# Reading edits on a nanobody against a Nocardia anti-anti-sigma factor

The target is an anti-anti-sigma factor from Nocardia, possibly one domain of it.

Target sequence: MRAEGLPVHGCAGVRAVVDRDCGGECVVVWVSGEVDLCGASDFAAAIAAAQWPARRSGRMVIDLRTLSLFGAAGLHVLADIQRWCARERVRLWILADGAAVIGPLRATGLDNHLCVVGGTRPRSGG

Starting nanobody, numbered sequentially from its first residue: QVQLVESGGGLVQVGGSLRLSCVVSGSISSKNVMGWYRQAPGKRREMVADIFNDGFKIYAGSVKGRFTISRDNAKKTSYLQMNNVKPEDTGVYYCRLLDSDGYWGQGTQVTVSS

In silico complex, binder last:
Amino acid sequence: MRAEGLPVHGCAGVRAVVDRDCGGECVVVWVSGEVDLCGASDFAAAIAAAQWPARRSGRMVIDLRTLSLFGAAGLHVLADIQRWCARERVRLWILADGAAVIGPLRATGLDNHLCVVGGTRPRSGG
Amino acid sequence: QVQLVESGGGLVQVGGSLRLSCVVSGSISSKNVMGWYRQAPGKRREMVADIFNDGFKIYAGSVKGRFTISRDNAKKTSYLQMNNVKPEDTGVYYCRLLDSDGYWGQGTQVTVSS
Repeated sequence: MRAEGLPVHGCAGVRAVVDRDCGGECVVVWVSGEVDLCGASDFAAAIAAAQWPARRSGRMVIDLRTLSLFGAAGLHVLADIQRWCARERVRLWILADGAAVIGPLRATGLDNHLCVVGGTRPRSGG
Repeated sequence: QVQLVESGGGLVQVGGSLRLSCVVSGSISSKNVMGWYRQAPGKRREMVADIFNDGFKIYAGSVKGRFTISRDNAKKTSYLQMNNVKPEDTGVYYCRLLDSDGYWGQGTQVTVSS
């Protein structure tokens, strides 16, 4: 699934799409590209746009499976949304696949506060 | 130790239906996602559908309303019901399990013909 991504002011490294039509049972934030310092603002903006619909549905899924880079600024954004979801009783799931995202999460210990599904075992495309 | 075995692929006419199955052998973590991906010739493997251990489901936009994912936790099996199939649904369908690690099946061919 791919929808038109929002342009990044002064940055072209990330695409983030909020899908509010997953049967009314969740909001999915689809993220691709690179979440470095520059891309983190677009990442944060997409999550912000997802907050109200996610409070209504009770579920937010942040899909990071196609990211190639996930830097410290992106980790800060996840920490913020984790705290918000906990306060608002929104179930937060992080989908990740590979070391680019899982590695930073583990190195900072943030994975101890998140429901992260996925592993670091690489799989070459078929 | 974990192995995924797909079945149910084959030839199906445009507008027809087909049901794919994926059986997981080995231990599965309590927090997990079972999914289906597909790869058409010359294209990248793309996500089709995911189902979470608690039954929550996500679909690619191209299959919403036509495909249904389900799971039987007792049998450690996921199912993909493909209805109203189109020529663009042709490809190799791969089962995927995500828990504390990630696993792929070997794939099953689906061919949509007129």

All structures and outcomes here are computed from modelled interfaces; nothing has been measured at the bench.

## Phe56Leu/Asp99Gly

Flag on Phe56Leu/Asp99Gly: possible affinity gain, by prediction. Both edits go into the working design. Binder Phe56, in CDR2, lies against target Cys22, Glu25, Cys26 and Arg59, while Leu56 keeps only Cys26. In CDR3, Asp99 shares a backbone-to-backbone hydrogen bond with target Gly118; Gly99 has just a light touch on Val117 and Gly118. Binder Lys31 also lets go of Cys115, and Ile58 of Val28. The contact list gets shorter, so it doesn't explain the gain.

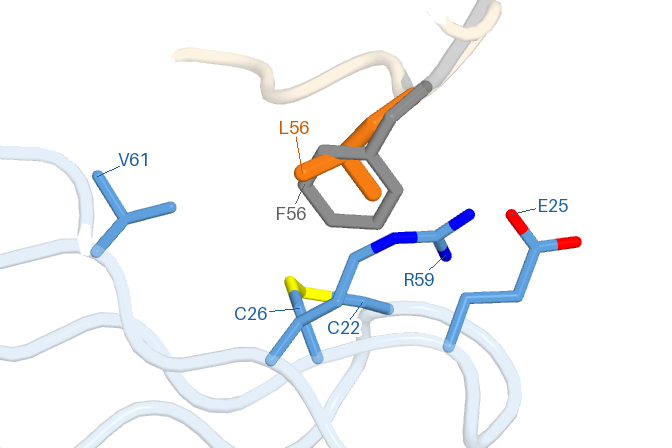
Close-up of Phe56Leu near target Cys22, Glu25, Cys26, Arg59 and Val61, with the old side chain in gray, the new one in orange and the target's residues in blue. The close-ups each come from a single predicted structure, whose polar contacts are dashed; the text goes by what most predictions agree on, which may be fewer bonds.

## Asp54Tyr/Leu56Gln/Ile58Thr/Arg96Tyr

Next to the working design, the Asp54Tyr/Leu56Gln/Ile58Thr/Arg96Tyr variant is predicted to bind the target far worse, so none of it is kept. Before the edits, CDR2 Asp54 forms salt bridges with target Arg59 and Arg91, Leu56 sits on Cys26 and Ile58 on Trp30, while CDR3 Arg96 pairs with Asp97. Afterwards the model can't place the binder reliably, so there are no new contacts to read. A likely factor is that tyrosine has no charge to replace either set of salt bridges, though four edits at once can't be separated.

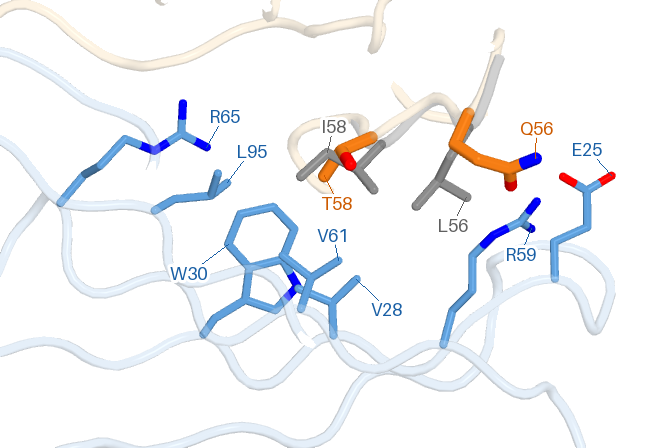
Close-up of Leu56Gln and Ile58Thr, with the variant laid onto the earlier design's pose, near target Glu25, Val28, Trp30, Arg59, Val61, Arg65 and Leu95.

## Leu98Asn/Gly99Gln

The Leu98Asn/Gly99Gln variant is expected to lose affinity for the target, and the working design stays as it was. Both positions are in CDR3. Leu98 rests on target Gly118; Asn98 reaches Val117 as well. Gln99 restores the backbone-to-backbone hydrogen bond with Gly118 that Gly99 lacks. Lys31, Leu56 and Ile58 even pick up Cys115, Arg59 and Val28. More contacts, yet a worse prediction: perhaps polar Asn98 is a poor match for the greasy side chain of Val117.

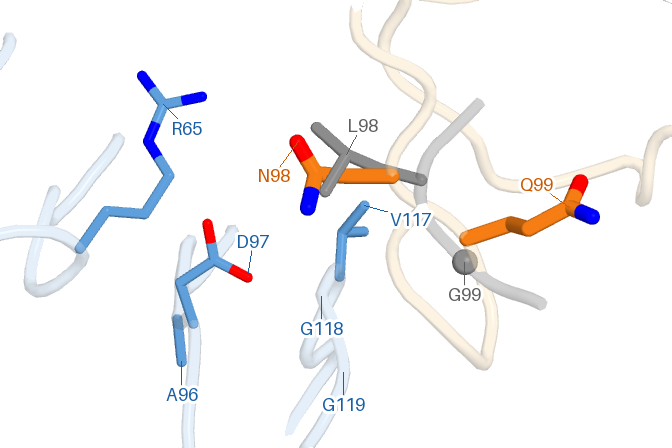
Close-up of Leu98Asn and Gly99Gln near target Arg65, Ala96, Asp97, Val117, Gly118 and Gly119.

## Gly99Arg/Ser100Leu

By prediction, the Gly99Arg/Ser100Leu variant may well bind the target far less tightly than the working design, which carries on unchanged. Gly99 and Ser100 both touch target Gly118 lightly, Gly99 also meeting Val117. Arg99 finds no lasting partner on the target, and Leu100 makes a hydrogen bond through its backbone to target Arg106. The whole pose shifts, and binder Phe52 loses Leu95. One plausible reading is that the two larger side chains don't fit the original arrangement, but the model doesn't say which one matters more.

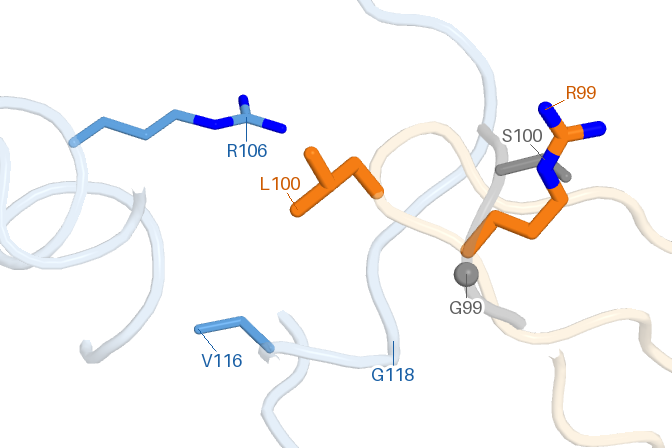
Close-up of Ser100Leu and Gly99Arg, with the old binder laid onto the new pose, near target Arg106, Val116 and Gly118.

## Asp54Glu/Tyr103Gln

Flag on Asp54Glu/Tyr103Gln: possible affinity gain, again only predicted. Both edits join the working design. In CDR2, Asp54 has salt bridges with target Arg59 and Arg91; Glu54 keeps the negative charge but pairs with Arg91 alone. In CDR3, Tyr103 lies against Arg121, and Gln103 only grazes it. Glutamate preserves the charge match with the target's arginines, which fits a variant that holds up, but the contacts don't show why it improves.

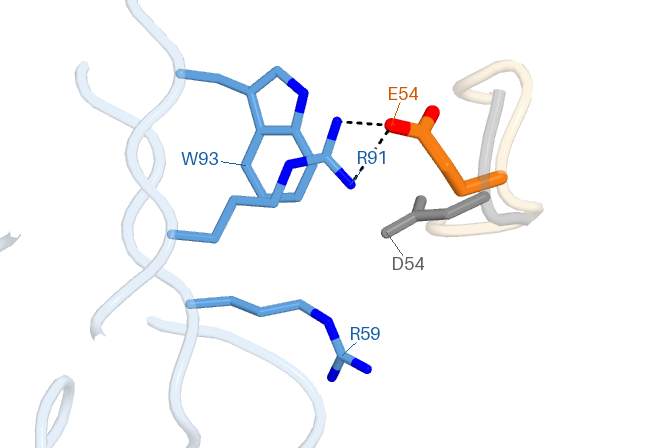
Close-up of Asp54Glu near target Arg59, Arg91 and Trp93.

## Glu54Asp/Leu98Asp

Next to the working design, the Glu54Asp/Leu98Asp variant is predicted to bind the target far worse, so it is dropped. Asp54 regains salt bridges with both Arg59 and Arg91 and also touches Trp93. Leu98, however, has been sitting among target Arg65, Leu95, Val117 and Gly118, and Asp98 keeps only Val117. Elsewhere, binder Met47 gains Arg65 while Ile58 loses Trp30. A charged side chain is probably unwelcome beside Val117 and Leu95, though the two edits aren't tested separately.

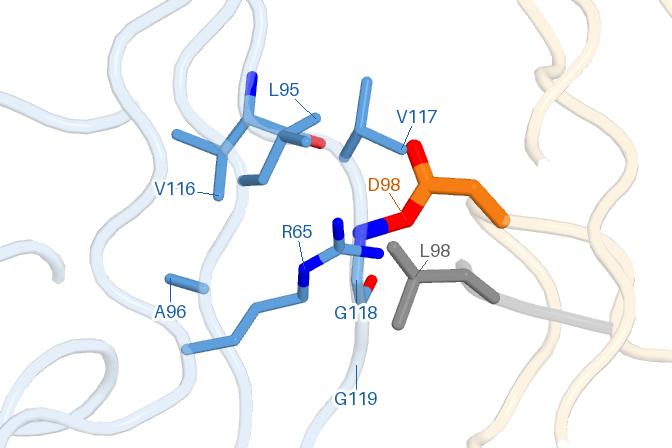
Close-up of Leu98Asp near target Arg65, Leu95, Ala96, Val116, Val117, Gly118 and Gly119.

## Tyr59Leu/Leu98Ala

The Tyr59Leu/Leu98Ala variant is expected to lose a great deal of affinity for the target, and the working design remains in place. Tyr59, at the end of CDR2, has only a light contact with target Trp30. Leu98 has the broad contact with Arg65, Leu95, Val117 and Gly118. No dependable pose comes out for the variant. Alanine stays nonpolar but is much smaller, so it probably can't fill leucine's place; what Tyr59Leu adds is unclear.

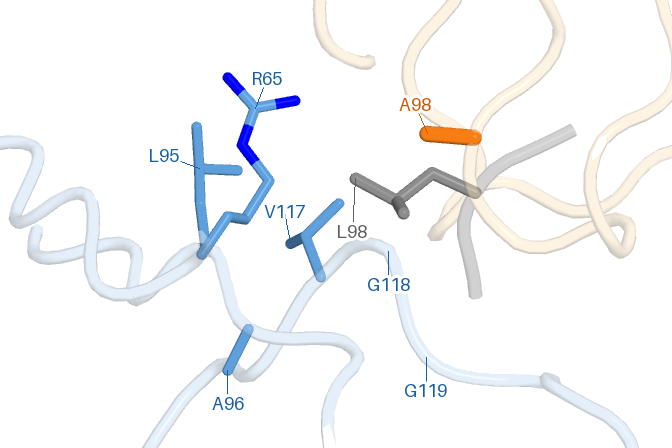
Close-up of Leu98Ala near target Arg65, Leu95, Ala96, Val117, Gly118 and Gly119.

## Lys31Ile/Leu56Met/Tyr59Phe/Gly102Ser

By prediction, the Lys31Ile/Leu56Met/Tyr59Phe/Gly102Ser variant may well bind the target more tightly than the working design, and all four edits are carried forward. In CDR1, Lys31 just brushes Val117, whereas Ile31 settles on Cys115. In CDR2, Met56 keeps leucine's contacts with Glu25, Cys26 and Trp93 and adds Arg59; Phe59 touches Asp19 as well as Trp30, both lightly. Residue 102 has no lasting target contact either way. Binder Lys57 gains a hydrogen bond from its backbone to Glu25, and Leu98 reaches Asp97. The extra nonpolar contact from Ile31 and Met56 plausibly helps, but no single edit can claim the gain.

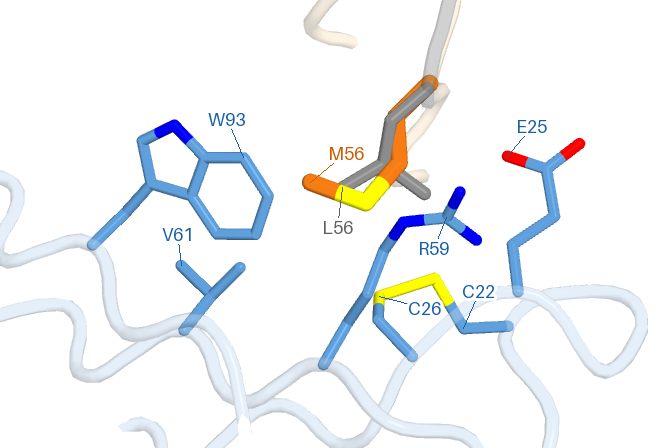
Close-up of Leu56Met near target Cys22, Glu25, Cys26, Arg59, Val61 and Trp93.

## Phe52Trp/Ile58Leu

Flag on Phe52Trp/Ile58Leu: possible affinity loss, and a large one by prediction. The working design is unchanged. Trp52 still covers the same target residues as Phe52: Val61, Trp93 and Leu95. Leu58 keeps Val28 but loses Trp30. Nearby, Met56 trades Cys26 for Cys22, the backbone of Lys57 switches its hydrogen bond from Glu25 to the backbone of Cys22, and the Lys64 side chain loses its hydrogen bond to the backbone of Asp21. The larger tryptophan may be disturbing its neighbors, but Ile58Leu could contribute just as well.

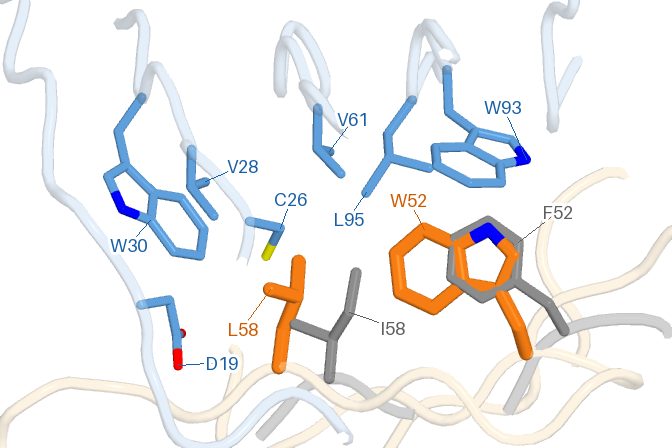
Close-up of Ile58Leu and Phe52Trp near target Asp19, Cys26, Val28, Trp30, Val61, Trp93 and Leu95.

## Ile31Lys/Glu54Asp/Phe59Tyr/Gly99Asp

Next to the working design, the Ile31Lys/Glu54Asp/Phe59Tyr/Gly99Asp variant is predicted to bind the target worse, and it goes no further. All four edits bring back starting residues. Lys31 touches Cys115 and Val117, where Ile31 has only Cys115. Asp54 pairs with Arg59, replacing Glu54's salt bridge with Arg91 and its contact with Trp93. Tyr59 loses the light touch on Asp19, and Asp99 keeps the same slight contacts as Gly99. The Lys57 backbone bond to Glu25 and the Leu98 contact with Asp97 also go. Those losses fit the direction of the result, but don't single out an edit.

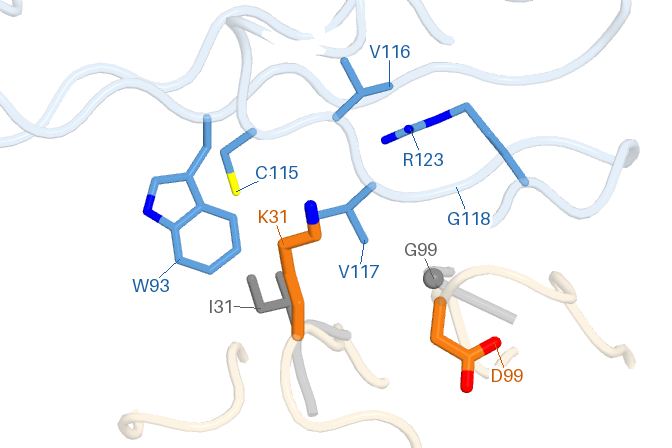
Close-up of Ile31Lys and Gly99Asp near target Trp93, Cys115, Val116, Val117, Gly118 and Arg123.

## Asn32Ile/Ile58Met

The Asn32Ile/Ile58Met variant is expected to lose affinity for the target, so the working design keeps both original residues. At the edited positions, contact actually grows: CDR1 Ile32 presses on Val117, which Asn32 only grazes, and Met58 adds Val61 and Leu95 to Val28 and Trp30. The costs show up elsewhere. Lys57 and Lys64 lose their hydrogen bonds to Glu25 and to the backbone of Asp21, and Leu98 loses Arg65. Those lost polar contacts may outweigh the added nonpolar ones.

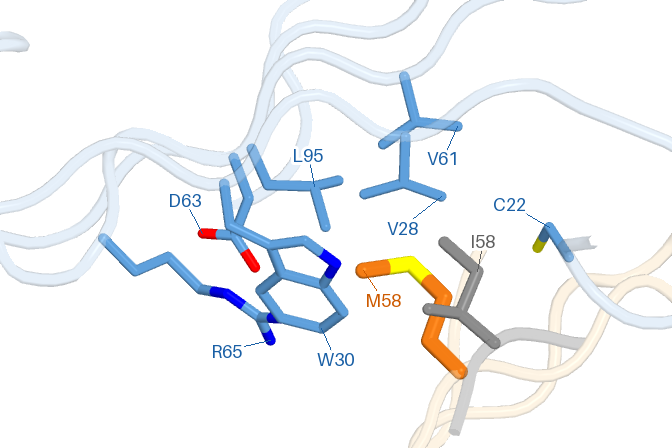
Close-up of Ile58Met near target Cys22, Val28, Trp30, Val61, Asp63, Arg65 and Leu95.

## Ile31Ala/Asp50Asn

By prediction, the Ile31Ala/Asp50Asn variant may well bind the target far less tightly than the working design, which again stands. Ile31 rests on Cys115, and Asp50, in CDR2, holds a salt bridge with target Arg65. The modelled variant has no reliable placement. Asparagine is close to aspartate in size but uncharged, so it can't keep that salt bridge, a likely part of the loss. The smaller Ala31 may add to it.

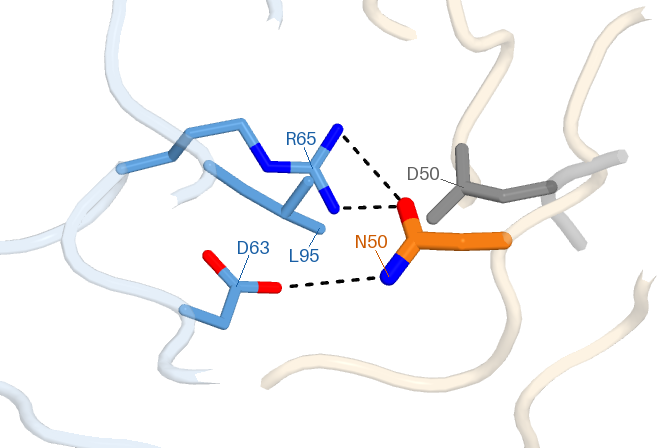
Close-up of Asp50Asn near target Asp63, Arg65 and Leu95.

## Asn32Arg/Arg96Lys/Gly99Tyr/Asp101Thr

Flag on Asn32Arg/Arg96Lys/Gly99Tyr/Asp101Thr: possible affinity loss, predicted to be large. None of the edits is retained. Beforehand, Asn32 brushes Val117, Arg96 has its salt bridge with Asp97, Gly99 lightly meets Val117 and Gly118, and Asp101 lies against Arg121. The variant's pose is too uncertain to show what replaces them. Lys96 keeps the positive charge, so charge alone can't account for the result at that position; a bulky Tyr99 is one possible culprit among four edits.

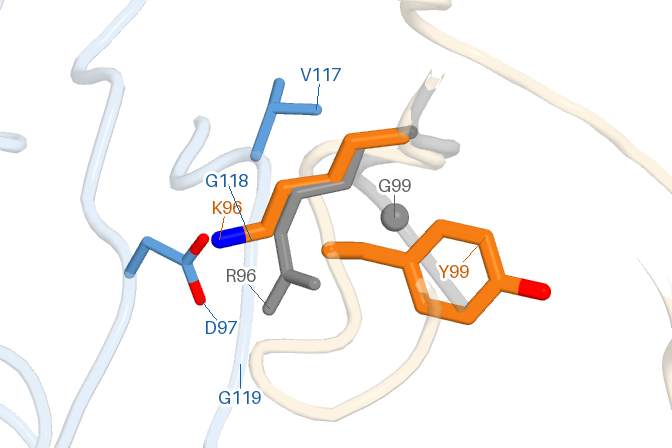
Close-up of Gly99Tyr and Arg96Lys, with the variant laid onto the earlier design's pose, near target Asp97, Val117, Gly118 and Gly119.

## Phe59Tyr/Leu98Met

Next to the working design, the Phe59Tyr/Leu98Met variant is predicted to bind the target about equally well. With no clear gain, it isn't adopted. Tyr59 drops the slight contact with Asp19 but keeps Trp30. Met98 holds on to Gly118 and gives up Arg65, Asp97 and Val117. Binder Arg96 now sits close to target Arg65, like charge near like, and Lys57 loses its backbone bond to Glu25. The contacts suggest a loss that the overall prediction doesn't show; methionine's similar size and nonpolar character may be what keeps it tolerable.

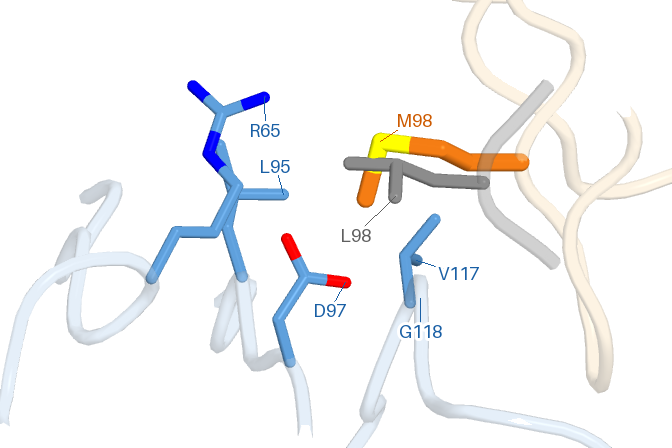
Close-up of Leu98Met near target Arg65, Leu95, Asp97, Val117 and Gly118.

## Phe52Leu/Leu98Ala

The Phe52Leu/Leu98Ala variant is expected to lose much of its affinity for the target, and the working design is left alone. Phe52 spans Val61, Trp93 and Leu95, while Leu98 covers Arg65, Asp97, Val117 and Gly118. No trustworthy pose emerges with the replacements. Both side chains shrink, so lost nonpolar contact is the natural suspicion, without saying how the cost divides.

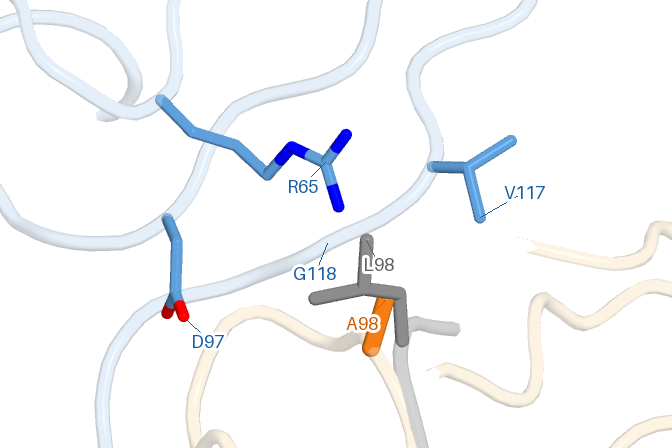
Close-up of Leu98Ala, with the variant laid onto the earlier design's pose, near target Arg65, Asp97, Val117 and Gly118.

## Phe52Leu/Leu98Met

By prediction, the Phe52Leu/Leu98Met variant may well bind the target less tightly than the working design, so Phe52 and Leu98 stay. Leu52 keeps Trp93 but loses Val61 and Leu95. Met98 keeps Val117 and Gly118 but loses Arg65 and Asp97, and Arg96 again comes near Arg65. The loss is smaller than with Leu52 and Ala98 together. Since those two variants differ only at residue 98, methionine looks better than alanine there, probably because it is larger.

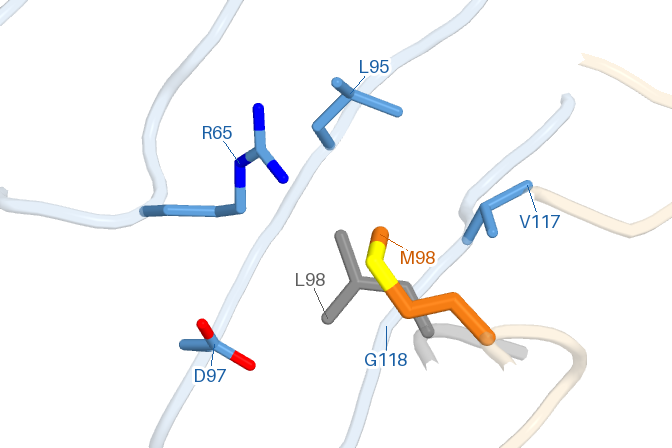
Close-up of Leu98Met near target Arg65, Leu95, Asp97, Val117 and Gly118.

## Ile31Phe/Gly55Arg

Flag on Ile31Phe/Gly55Arg: possible affinity loss, large by prediction. Neither edit is kept. Ile31 sits on Cys115, and Gly55, in CDR2, lightly touches Glu25. The variant has no pose worth interpreting. Arg55 would bring a positive charge toward a negative residue, so charge doesn't explain the loss; the added bulk at either position might.

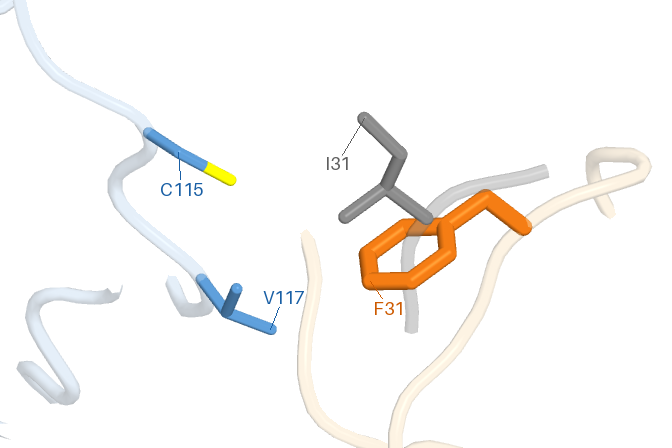
Close-up of Ile31Phe, with the variant laid onto the earlier design's pose, near target Cys115 and Val117.

## The final design

The overall best is the Lys31Ile/Leu56Met/Tyr59Phe/Gly102Ser variant, which also carries Asp54Glu, Asp99Gly and Tyr103Gln from earlier. It is predicted to bind far better than the starting nanobody, with a confidently modelled interface.

Final nanobody sequence: QVQLVESGGGLVQVGGSLRLSCVVSGSISSINVMGWYRQAPGKRREMVADIFNEGMKIFAGSVKGRFTISRDNAKKTSYLQMNNVKPEDTGVYYCRLLGSDSQWGQGTQVTVSS

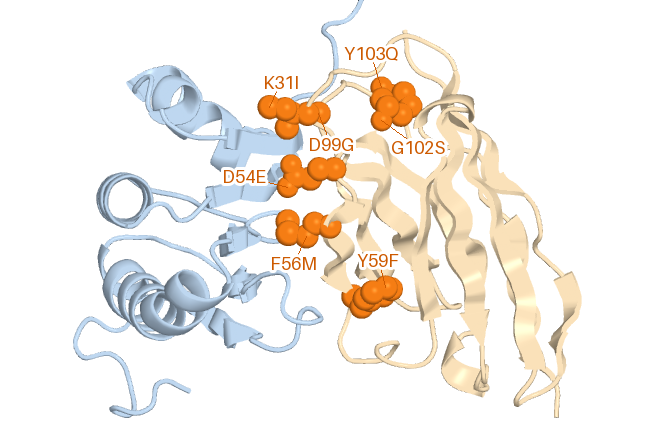
The whole final complex, with the target in pale blue, the binder in pale orange and the side chains that differ from the start as orange spheres.

## What this target wants from a binder

The predictions favor a nonpolar center framed by charge pairs. Phe52 covers target Val61, Trp93 and Leu95, and variants with tryptophan or leucine there all fare worse. Ile58 sits on Val28 and Trp30; threonine, leucine and methionine each appear only in losing variants. At position 98, leucine is favored and methionine may pass, while alanine, asparagine and aspartate come with losses. Position 56 seems to suit a flexible nonpolar side chain, and position 31 favors isoleucine over the alternatives tried, always with other edits alongside.

Around that center, the models favor acids facing the target's arginines: Asp50 toward Arg65, and Glu54 toward Arg91. Arg96 pairs with Asp97, and Lys64 with Asp19. Lys64 is never edited, so its importance is inferred from contacts alone.

What the predictions advise against is removing charge at 50 or 54, putting polar or tiny residues at 98, and replacing Gly99, since every later substitution there comes with a loss. Most edits were made in combination, so these are leads to test one at a time. Contact counting isn't enough either: some variants gain contacts and are still predicted to bind worse.